# Nanobody substitutions against an XRE family regulator

The target is an XRE family transcriptional regulator from the Bacteroidota/Chlorobiota group.

Target sequence: MSSDEYDIEIEKVGKHIKKLRVDAGYTSYATFANDNDIEPKQYWRLESGYDFRLSTLLRLLDIHNITLKEFVDGIEE

Starting nanobody, numbered sequentially: QVQLVESGGGVVQTGDSLMLSCTVSGHIFSRSMMGWFRQTPRKQREFVAAINNNGRFTIYGNSVKGRFTVSRDNAKNMVYLRMNSLKPEDTAVYFCAVLKGPGPISQLLERVEYWGQGTQVTVSS

The two are predicted to dock like this:
């Protein structure tokens, strides 16, 4: 499998991560990252369509207080 | 209906430890983000600590970080605040709260869905 096969789906995940931040009342990704002890460049990559570990997502979902099922169900096409 | 009842407050000396408890009625506890706030006379309530539904994520106000620990027991519908190295400045009424969700620390007060009645903590010199 090439990495290109998953780029669209990874971008959808990143857009949903951003939506969670914006819905939580953060207009700035750097402020969100700093409040939650995440390095801002690393956090920006999560929102920006870069690949990441599943455990990174699960930690982020704990911050947002949602389950993995809720996150996946919330992804729009 | 949701009711939050704090307990464990009292009068202690500087340097002492104290543990507050909050019992939460209703079925929403196990899915809810919980918080602790405190208030002194003539001031707005100050954020102290919050904990997510499964207990893995915690966040603290700067004035208590390193001294206070929030935890929860979902089987008992309880949330706790262990307060170590207490100072006179920690004297306040402490409130348990259910939070609507995460948000900037400066806005967490506005995200409280339900409040407890409060318990007084007084730290003597």
């Amino acid at each position: 499998m090439s990495s290109d096969e998953y780029d669209i789906e990874i971008e959808k995940v990143g857009k949903h991560i951003k939506k969670l931040r914006v819905d939580a009342g953060y207009t700035s990704y750097a402020t969100f990252a700093n409040d939650n002890d995440i390095e801002p460049k690393q956090y920006w990559r999560l929102e920006s369509g870069y690949d990441f570990r599943l455990s990174t997502l699960l930690r982020l979902l704990d911050i947002h207080n949602i389950t993995l099922k809720e996150f996946v169900d919330g992804i729009e096409e | 209906q949701v009711q939050l009842v704090e307990s464990g407050g009292g009068v202690v000396q500087t340097g002492d430890s104290l543990m507050l408890s909050c019992t939460v009625s209703g079925h929403i506890f196990s899915r809810s983000m919980m918080g602790w706030f405190r208030q002194t006379p003539r001031k707005q309530r100050e954020f102290v600590a919050a904990i997510n539904n499964n207990g893995r994520f915690t966040i603290y106000g700067n004035s208590v970080k390193g001294r206070f620990t929030v935890s929860r027991d979902n089987a008992k519908n309880m949330v706790y605040l262990r307060m170590n190295s207490l100072k006179p400045e920690d004297t306040a009424v402490y409130f348990c709260a259910v939070l609507k969700g995460p948000g900037p620390i400066s806005q967490l007060l506005e995200r409280v869905e339900y409040w407890g009645q409060g318990t007084q903590v007084t730290v003597s010199s």

All structures here were computed, and every effect on binding is a prediction drawn from them, not a measurement.

## CDR3 and the surface around the target's Y26

The first mutant, P102Y in the nanobody's CDR3, was expected to help binding. Proline had rested against the target's H64. Tyrosine reached the target's Y26, F32 and I63 and formed hydrogen bonds with Y26 and N36. A ring with a polar tip probably suited this mix of greasy and polar neighbors. The mutant became the parent, the best design so far and the base for further substitutions.

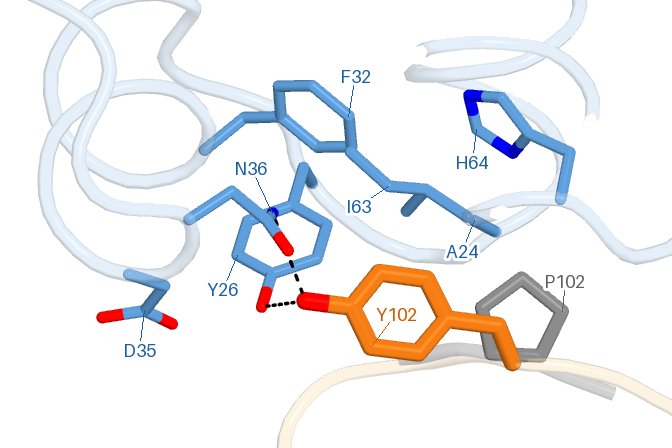
P102Y near the target's Y26, F32, N36, I63 and H64, with the old side chain in gray, the new one in orange and target residues in blue. Throughout, dashed lines are the polar contacts of just the one model drawn; the text counts only contacts that most of the models share.

Two positions along, P104L was expected to hurt. Leucine kept proline's contacts with the target's G25 and Y26 and even added a hydrogen bond between its backbone and that of the target's A24. The contacts did not explain the loss, though proline's rigidity may have helped shape the loop.

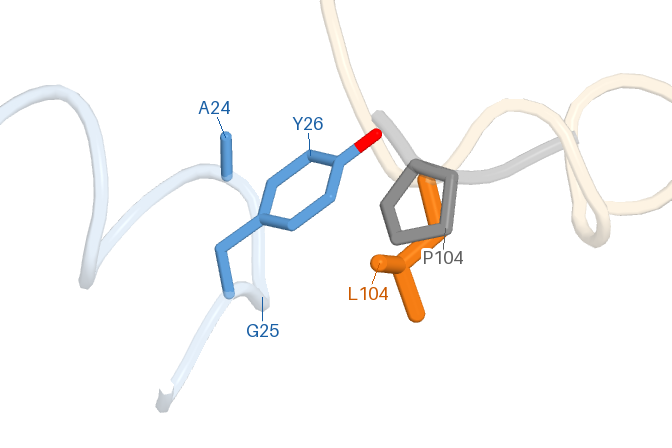
P104L beside the target's A24, G25 and Y26.

With Y102D, the expectation was severe harm. The model no longer placed the nanobody reliably on the target. Aspartate is short and charged, so it probably could neither cover the target's Y26, F32 and I63 nor reproduce tyrosine's hydrogen bonds.

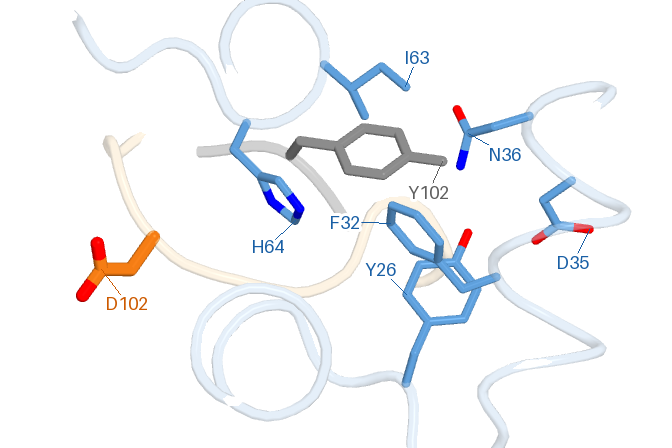
Y102D laid onto the parent's pose, near the target's Y26, F32, D35, N36 and I63.

Q107I, also in CDR3, was expected to help. Glutamine and isoleucine alike only grazed the target's A24 and G25, so direct contact offered little explanation. Elsewhere, the nanobody's Y102 picked up the target's H64, suggesting that the loop had settled a little differently. I107 joined Y102 in the parent.

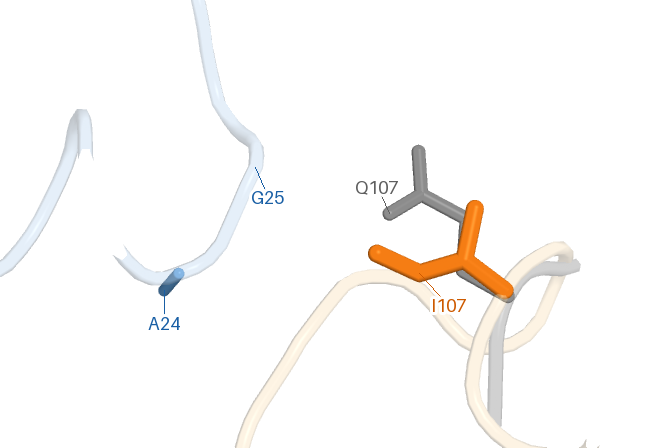
Q107I with the target's A24 and G25.

On this new parent, P104L was expected to hurt the interaction. Leucine again made the backbone bond to the target's A24 and stayed against Y26, but it lost G25. The nanobody's R111 also shifted its hydrogen bond from the backbone of the target's A24 to that of D23, hinting at a small rearrangement.

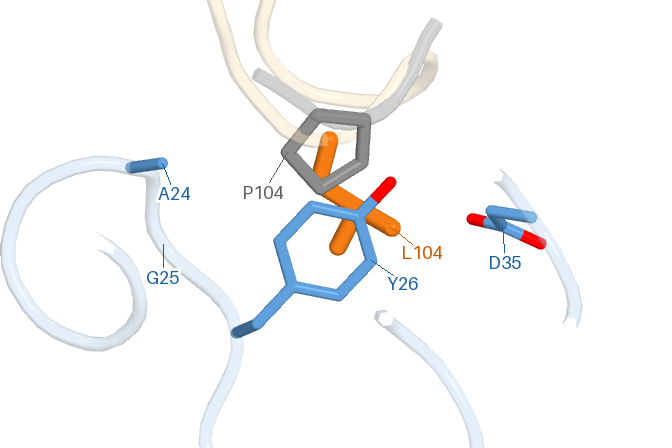
P104L among the target's A24, G25, Y26 and D35.

Next came R111G, which was expected to hurt badly. Arginine had reached from CDR3 to hydrogen bond with the backbone of the target's A24, at the end of a helix, where exposed carbonyls tend to welcome a positive donor. Glycine has no side chain to do this, and no dependable binding arrangement emerged.

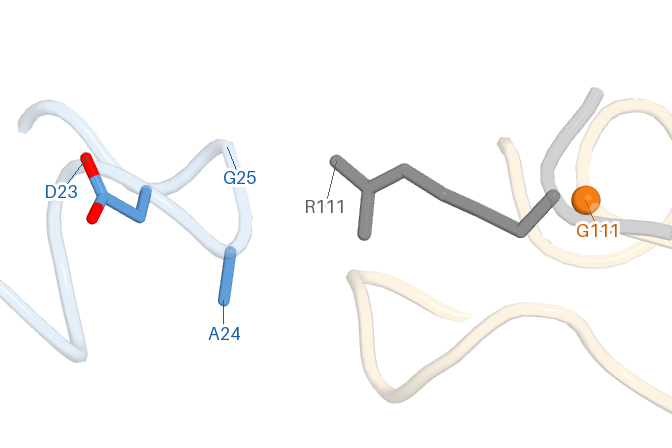
R111G opposite the target's D23, A24 and G25.

## CDR2, CDR1 and the target's D62 to E70 stretch

In CDR2, N53Y was expected to help binding. Asparagine had lain against the target's N65 and hydrogen bonded to it through the nanobody's backbone. Tyrosine preserved both interactions and extended to the target's T67. The broad ring likely covered more of this loop, and Y53 was carried forward alongside Y102 and I107.

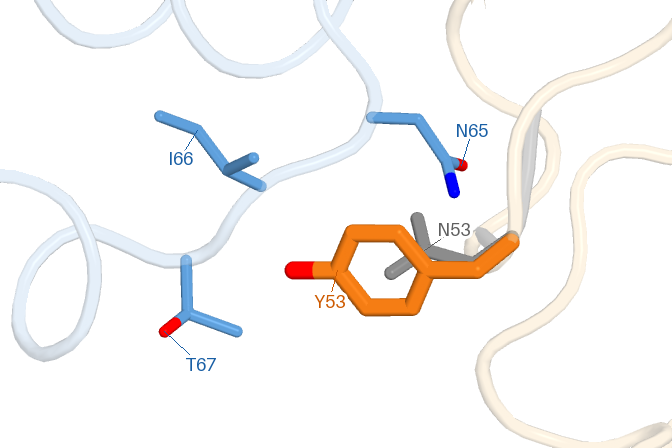
N53Y along the target's N65, I66 and T67.

Enlarging the ring with Y53W was expected to make little difference. Tryptophan made the same backbone bond and touched the same target residues, N65 and T67. The site apparently accepted either aromatic without rewarding extra bulk, so the parent kept tyrosine.

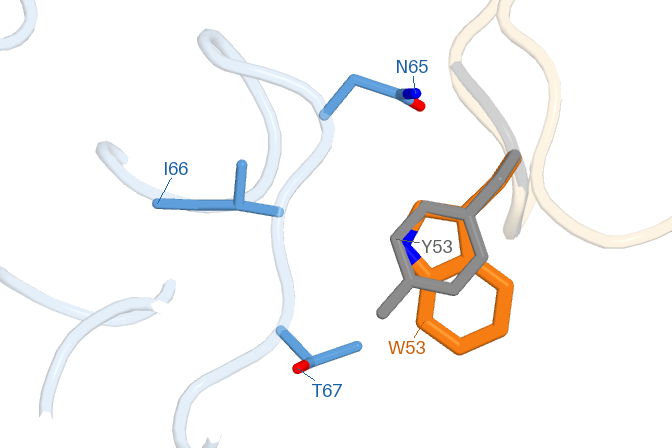
Y53W along the target's N65, I66 and T67.

The CDR1 substitution R31F was expected to hurt a great deal. Arginine had formed a salt bridge with the target's E70 while its backbone hydrogen bonded to the target's N65. With phenylalanine, the modeled docking became uncertain. A neutral ring cannot pair with glutamate, which made the missing charge a plausible cause.

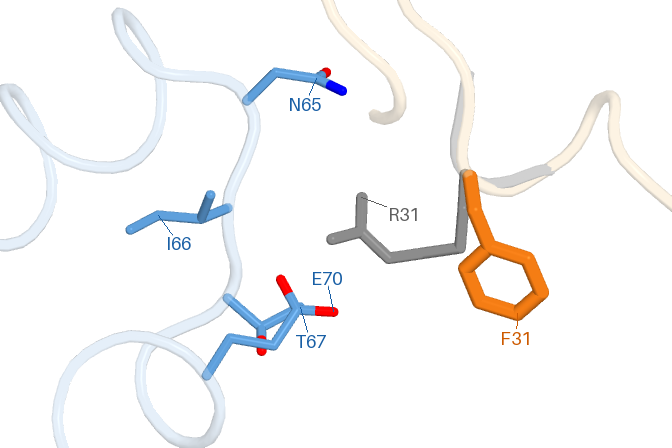
R31F laid onto the parent's pose, with the target's N65, I66, T67 and E70.

Back in CDR2, the expected effect of N54R was to hurt binding. Asparagine had hydrogen bonded to the target's D62, whereas arginine hardly reached it despite the opposite charge. The longer side chain may have been a poor geometric match, particularly with the nanobody's R56 already paired with that aspartate.

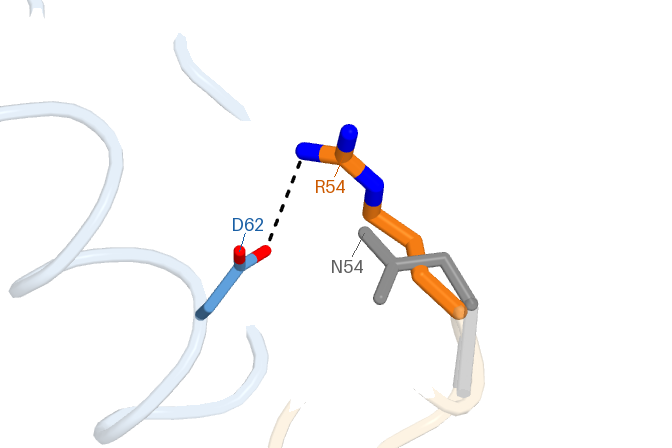
N54R next to the target's D62.

## CDR3 at the target's A24 to Y26 turn

Placing an aromatic ring in CDR3 with P104F was expected to hurt. Like leucine, phenylalanine made a backbone bond to the target's A24. It kept the target's Y26 but gave up G25, while the nanobody's R111 lost its bond to A24 and Y102 traded the target's H64 for closer contact with N36. New contacts between the nanobody's N52 and the target's D62 apparently did not compensate. Both replacements suggested that compact, rigid proline fitted this turn better.

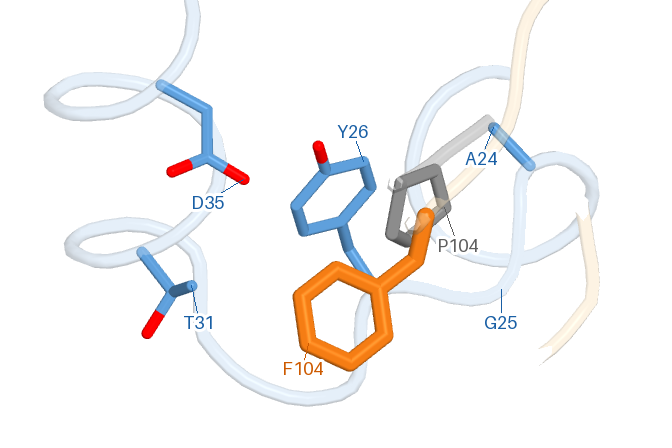
P104F with the target's A24, G25, Y26, T31 and D35.

R111G, now made on the parent carrying Y53, was expected to hurt. The complex held together in the model, but glycine made no lasting contact in place of arginine's bond to the target's A24. The nanobody's Y102 moved from the target's H64 toward N36, and its N52 settled against the target's D62. The penalty was milder than before, perhaps because Y53 provided extra support.

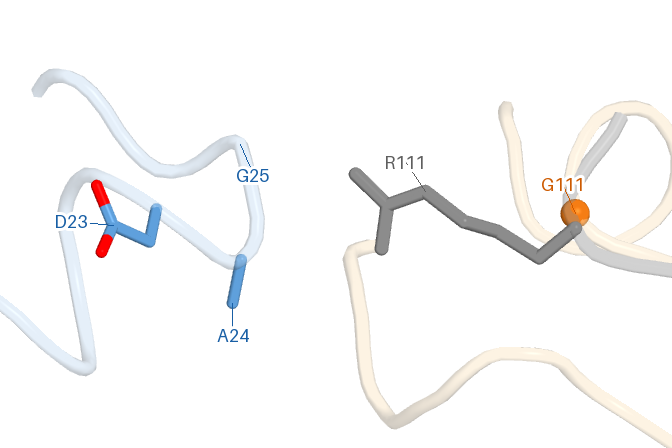
R111G near the target's D23, A24 and G25.

## CDR2 against the target's D62 backbone

N52H was expected to hurt binding severely. In the parent, this asparagine hydrogen bonded to the backbone of the target's D62 and nestled against N65. Histidine left the nanobody without a well-defined placement. Although it too can donate a hydrogen bond, its ring may have been too bulky or wrongly angled.

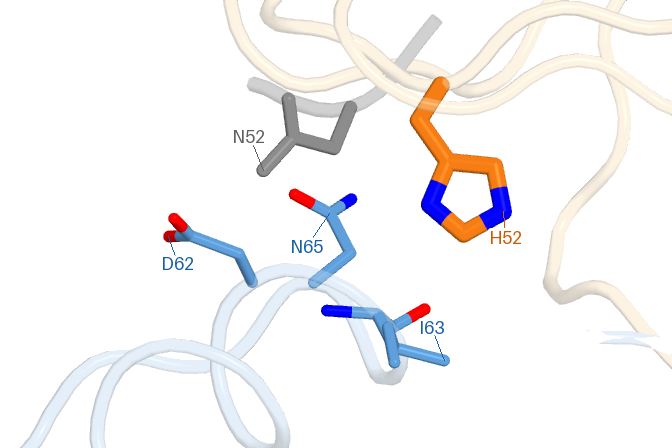
N52H beside the target's D62, I63 and N65.

Tyrosine at the same position, N52Y, was also expected to hurt greatly. Again the model could not settle on a complex. Taken together, the two rings suggested a tight space in which asparagine's small amide could reach the target's D62 backbone. A substitution favored at the nanobody's position 53 thus did not transfer to its neighbor.

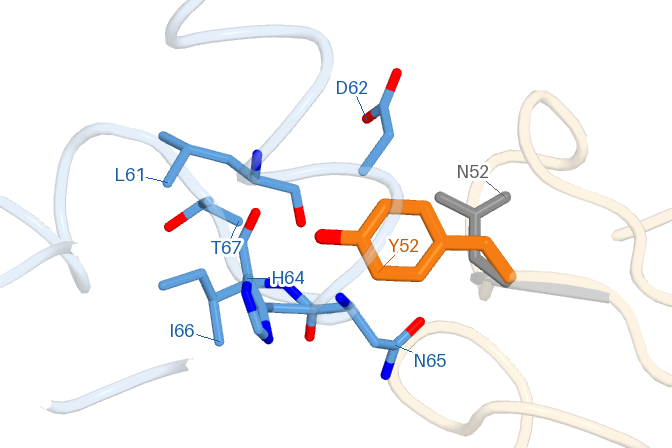
N52Y laid onto the parent's pose, with the target's L61 and D62 and residues H64 through T67.

## CDR3 between the target's A24 and H64

A small polar side chain, introduced by R111T, was expected to hurt. Threonine had no persistent contact with the target, although the nanobody's Y102 drew closer to the target's N36. As with glycine, the bond to the target's A24 backbone disappeared, suggesting that this position needed reach as well as a hydrogen bond donor.

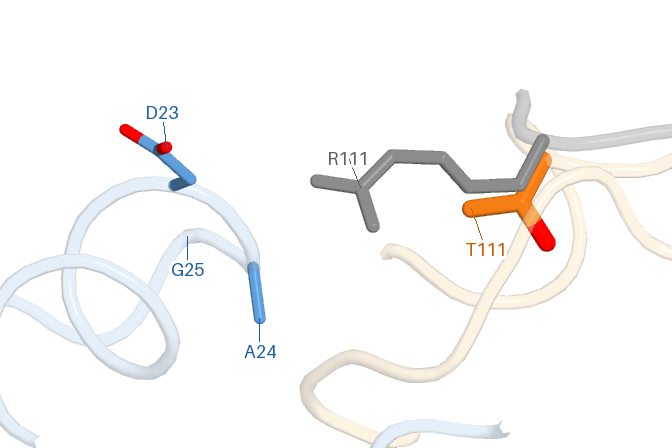
R111T opposite the target's D23, A24 and G25.

When Y102D was made on the current parent, it was expected to hurt heavily. Tyrosine had been touching the target's Y26, F32, I63 and H64 and hydrogen bonding to Y26 and N36. Aspartate once more gave no trustworthy model of the complex, so I107 and Y53 seemed unable to make up for it.

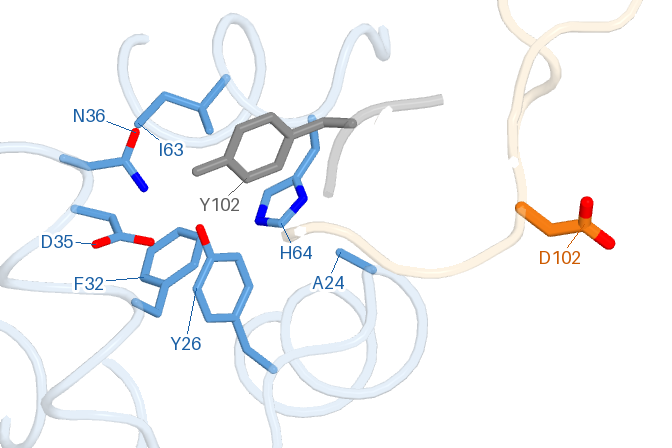
Y102D laid onto the parent's pose, among the target's Y26, F32, D35, N36, I63 and H64.

For G103V, the expectation was that it would hurt binding sharply. Glycine had only skimmed the target's A24 and Y26, while valine pressed against A24 and the nanobody's N52 gained contact with the target's D62. However, the nanobody's Y102 lost its hydrogen bond to the target's Y26 and its contact with H64, and R111 lost its bond to the target's A24. The branched side chain probably distorted the loop that positioned them.

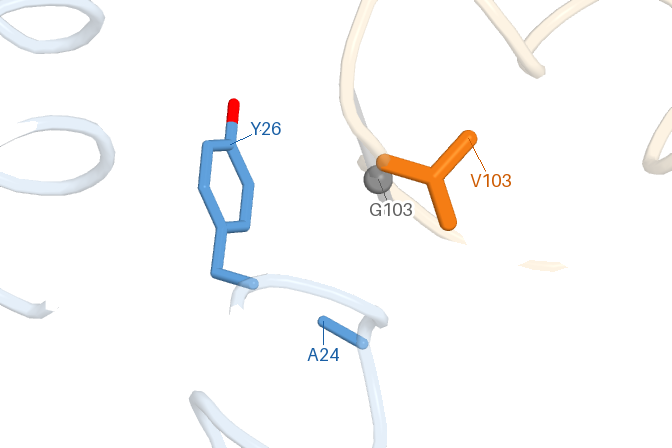
G103V beside the target's A24 and Y26.

## What this target wants

The best design combined P102Y, Q107I and N53Y. It had a confidently modeled interface and was predicted to bind far better than the starting nanobody.

Final sequence: QVQLVESGGGVVQTGDSLMLSCTVSGHIFSRSMMGWFRQTPRKQREFVAAINYNGRFTIYGNSVKGRFTVSRDNAKNMVYLRMNSLKPEDTAVYFCAVLKGYGPISILLERVEYWGQGTQVTVSS

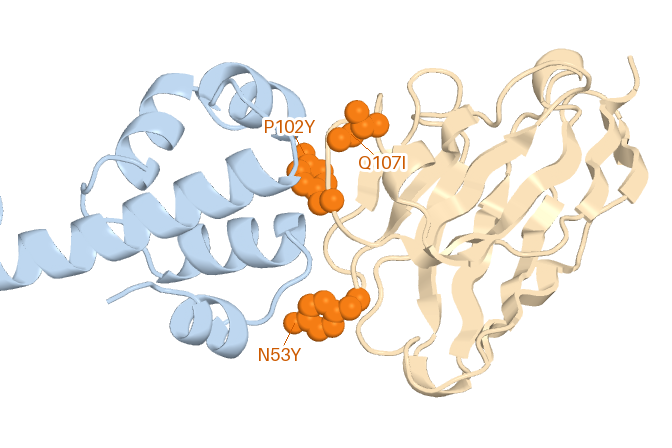
The whole final complex, with the target in pale blue, the nanobody in pale orange and side chains that differ from the start as orange spheres.

In CDR3, the predictions favored tyrosine at 102, with a ring to cover the target's Y26, F32, I63 and H64 and a polar tip for hydrogen bonding. They favored keeping G103 and P104, probably for loop shape, and the long R111 to reach the target's A24 backbone. Isoleucine was preferred to glutamine at 107, for reasons that remained unclear.

In CDR2, they favored small amides at 52 and 54 facing the target's D62, and either tyrosine or tryptophan at 53 over the target's N65 and T67. In CDR1, they favored the positive R31 opposite the target's E70. The nanobody's M33, R56 and F57 also contacted the target, at N65, D62 and I63, but were never varied.

The predictions argued against aspartate at the nanobody's position 102, rings at 52, arginine at 54, extra bulk at 103 or 104, and replacing R31 or R111 with the uncharged residues tried. A new contact was favored only when the interactions around it largely survived, and even then it was no guarantee.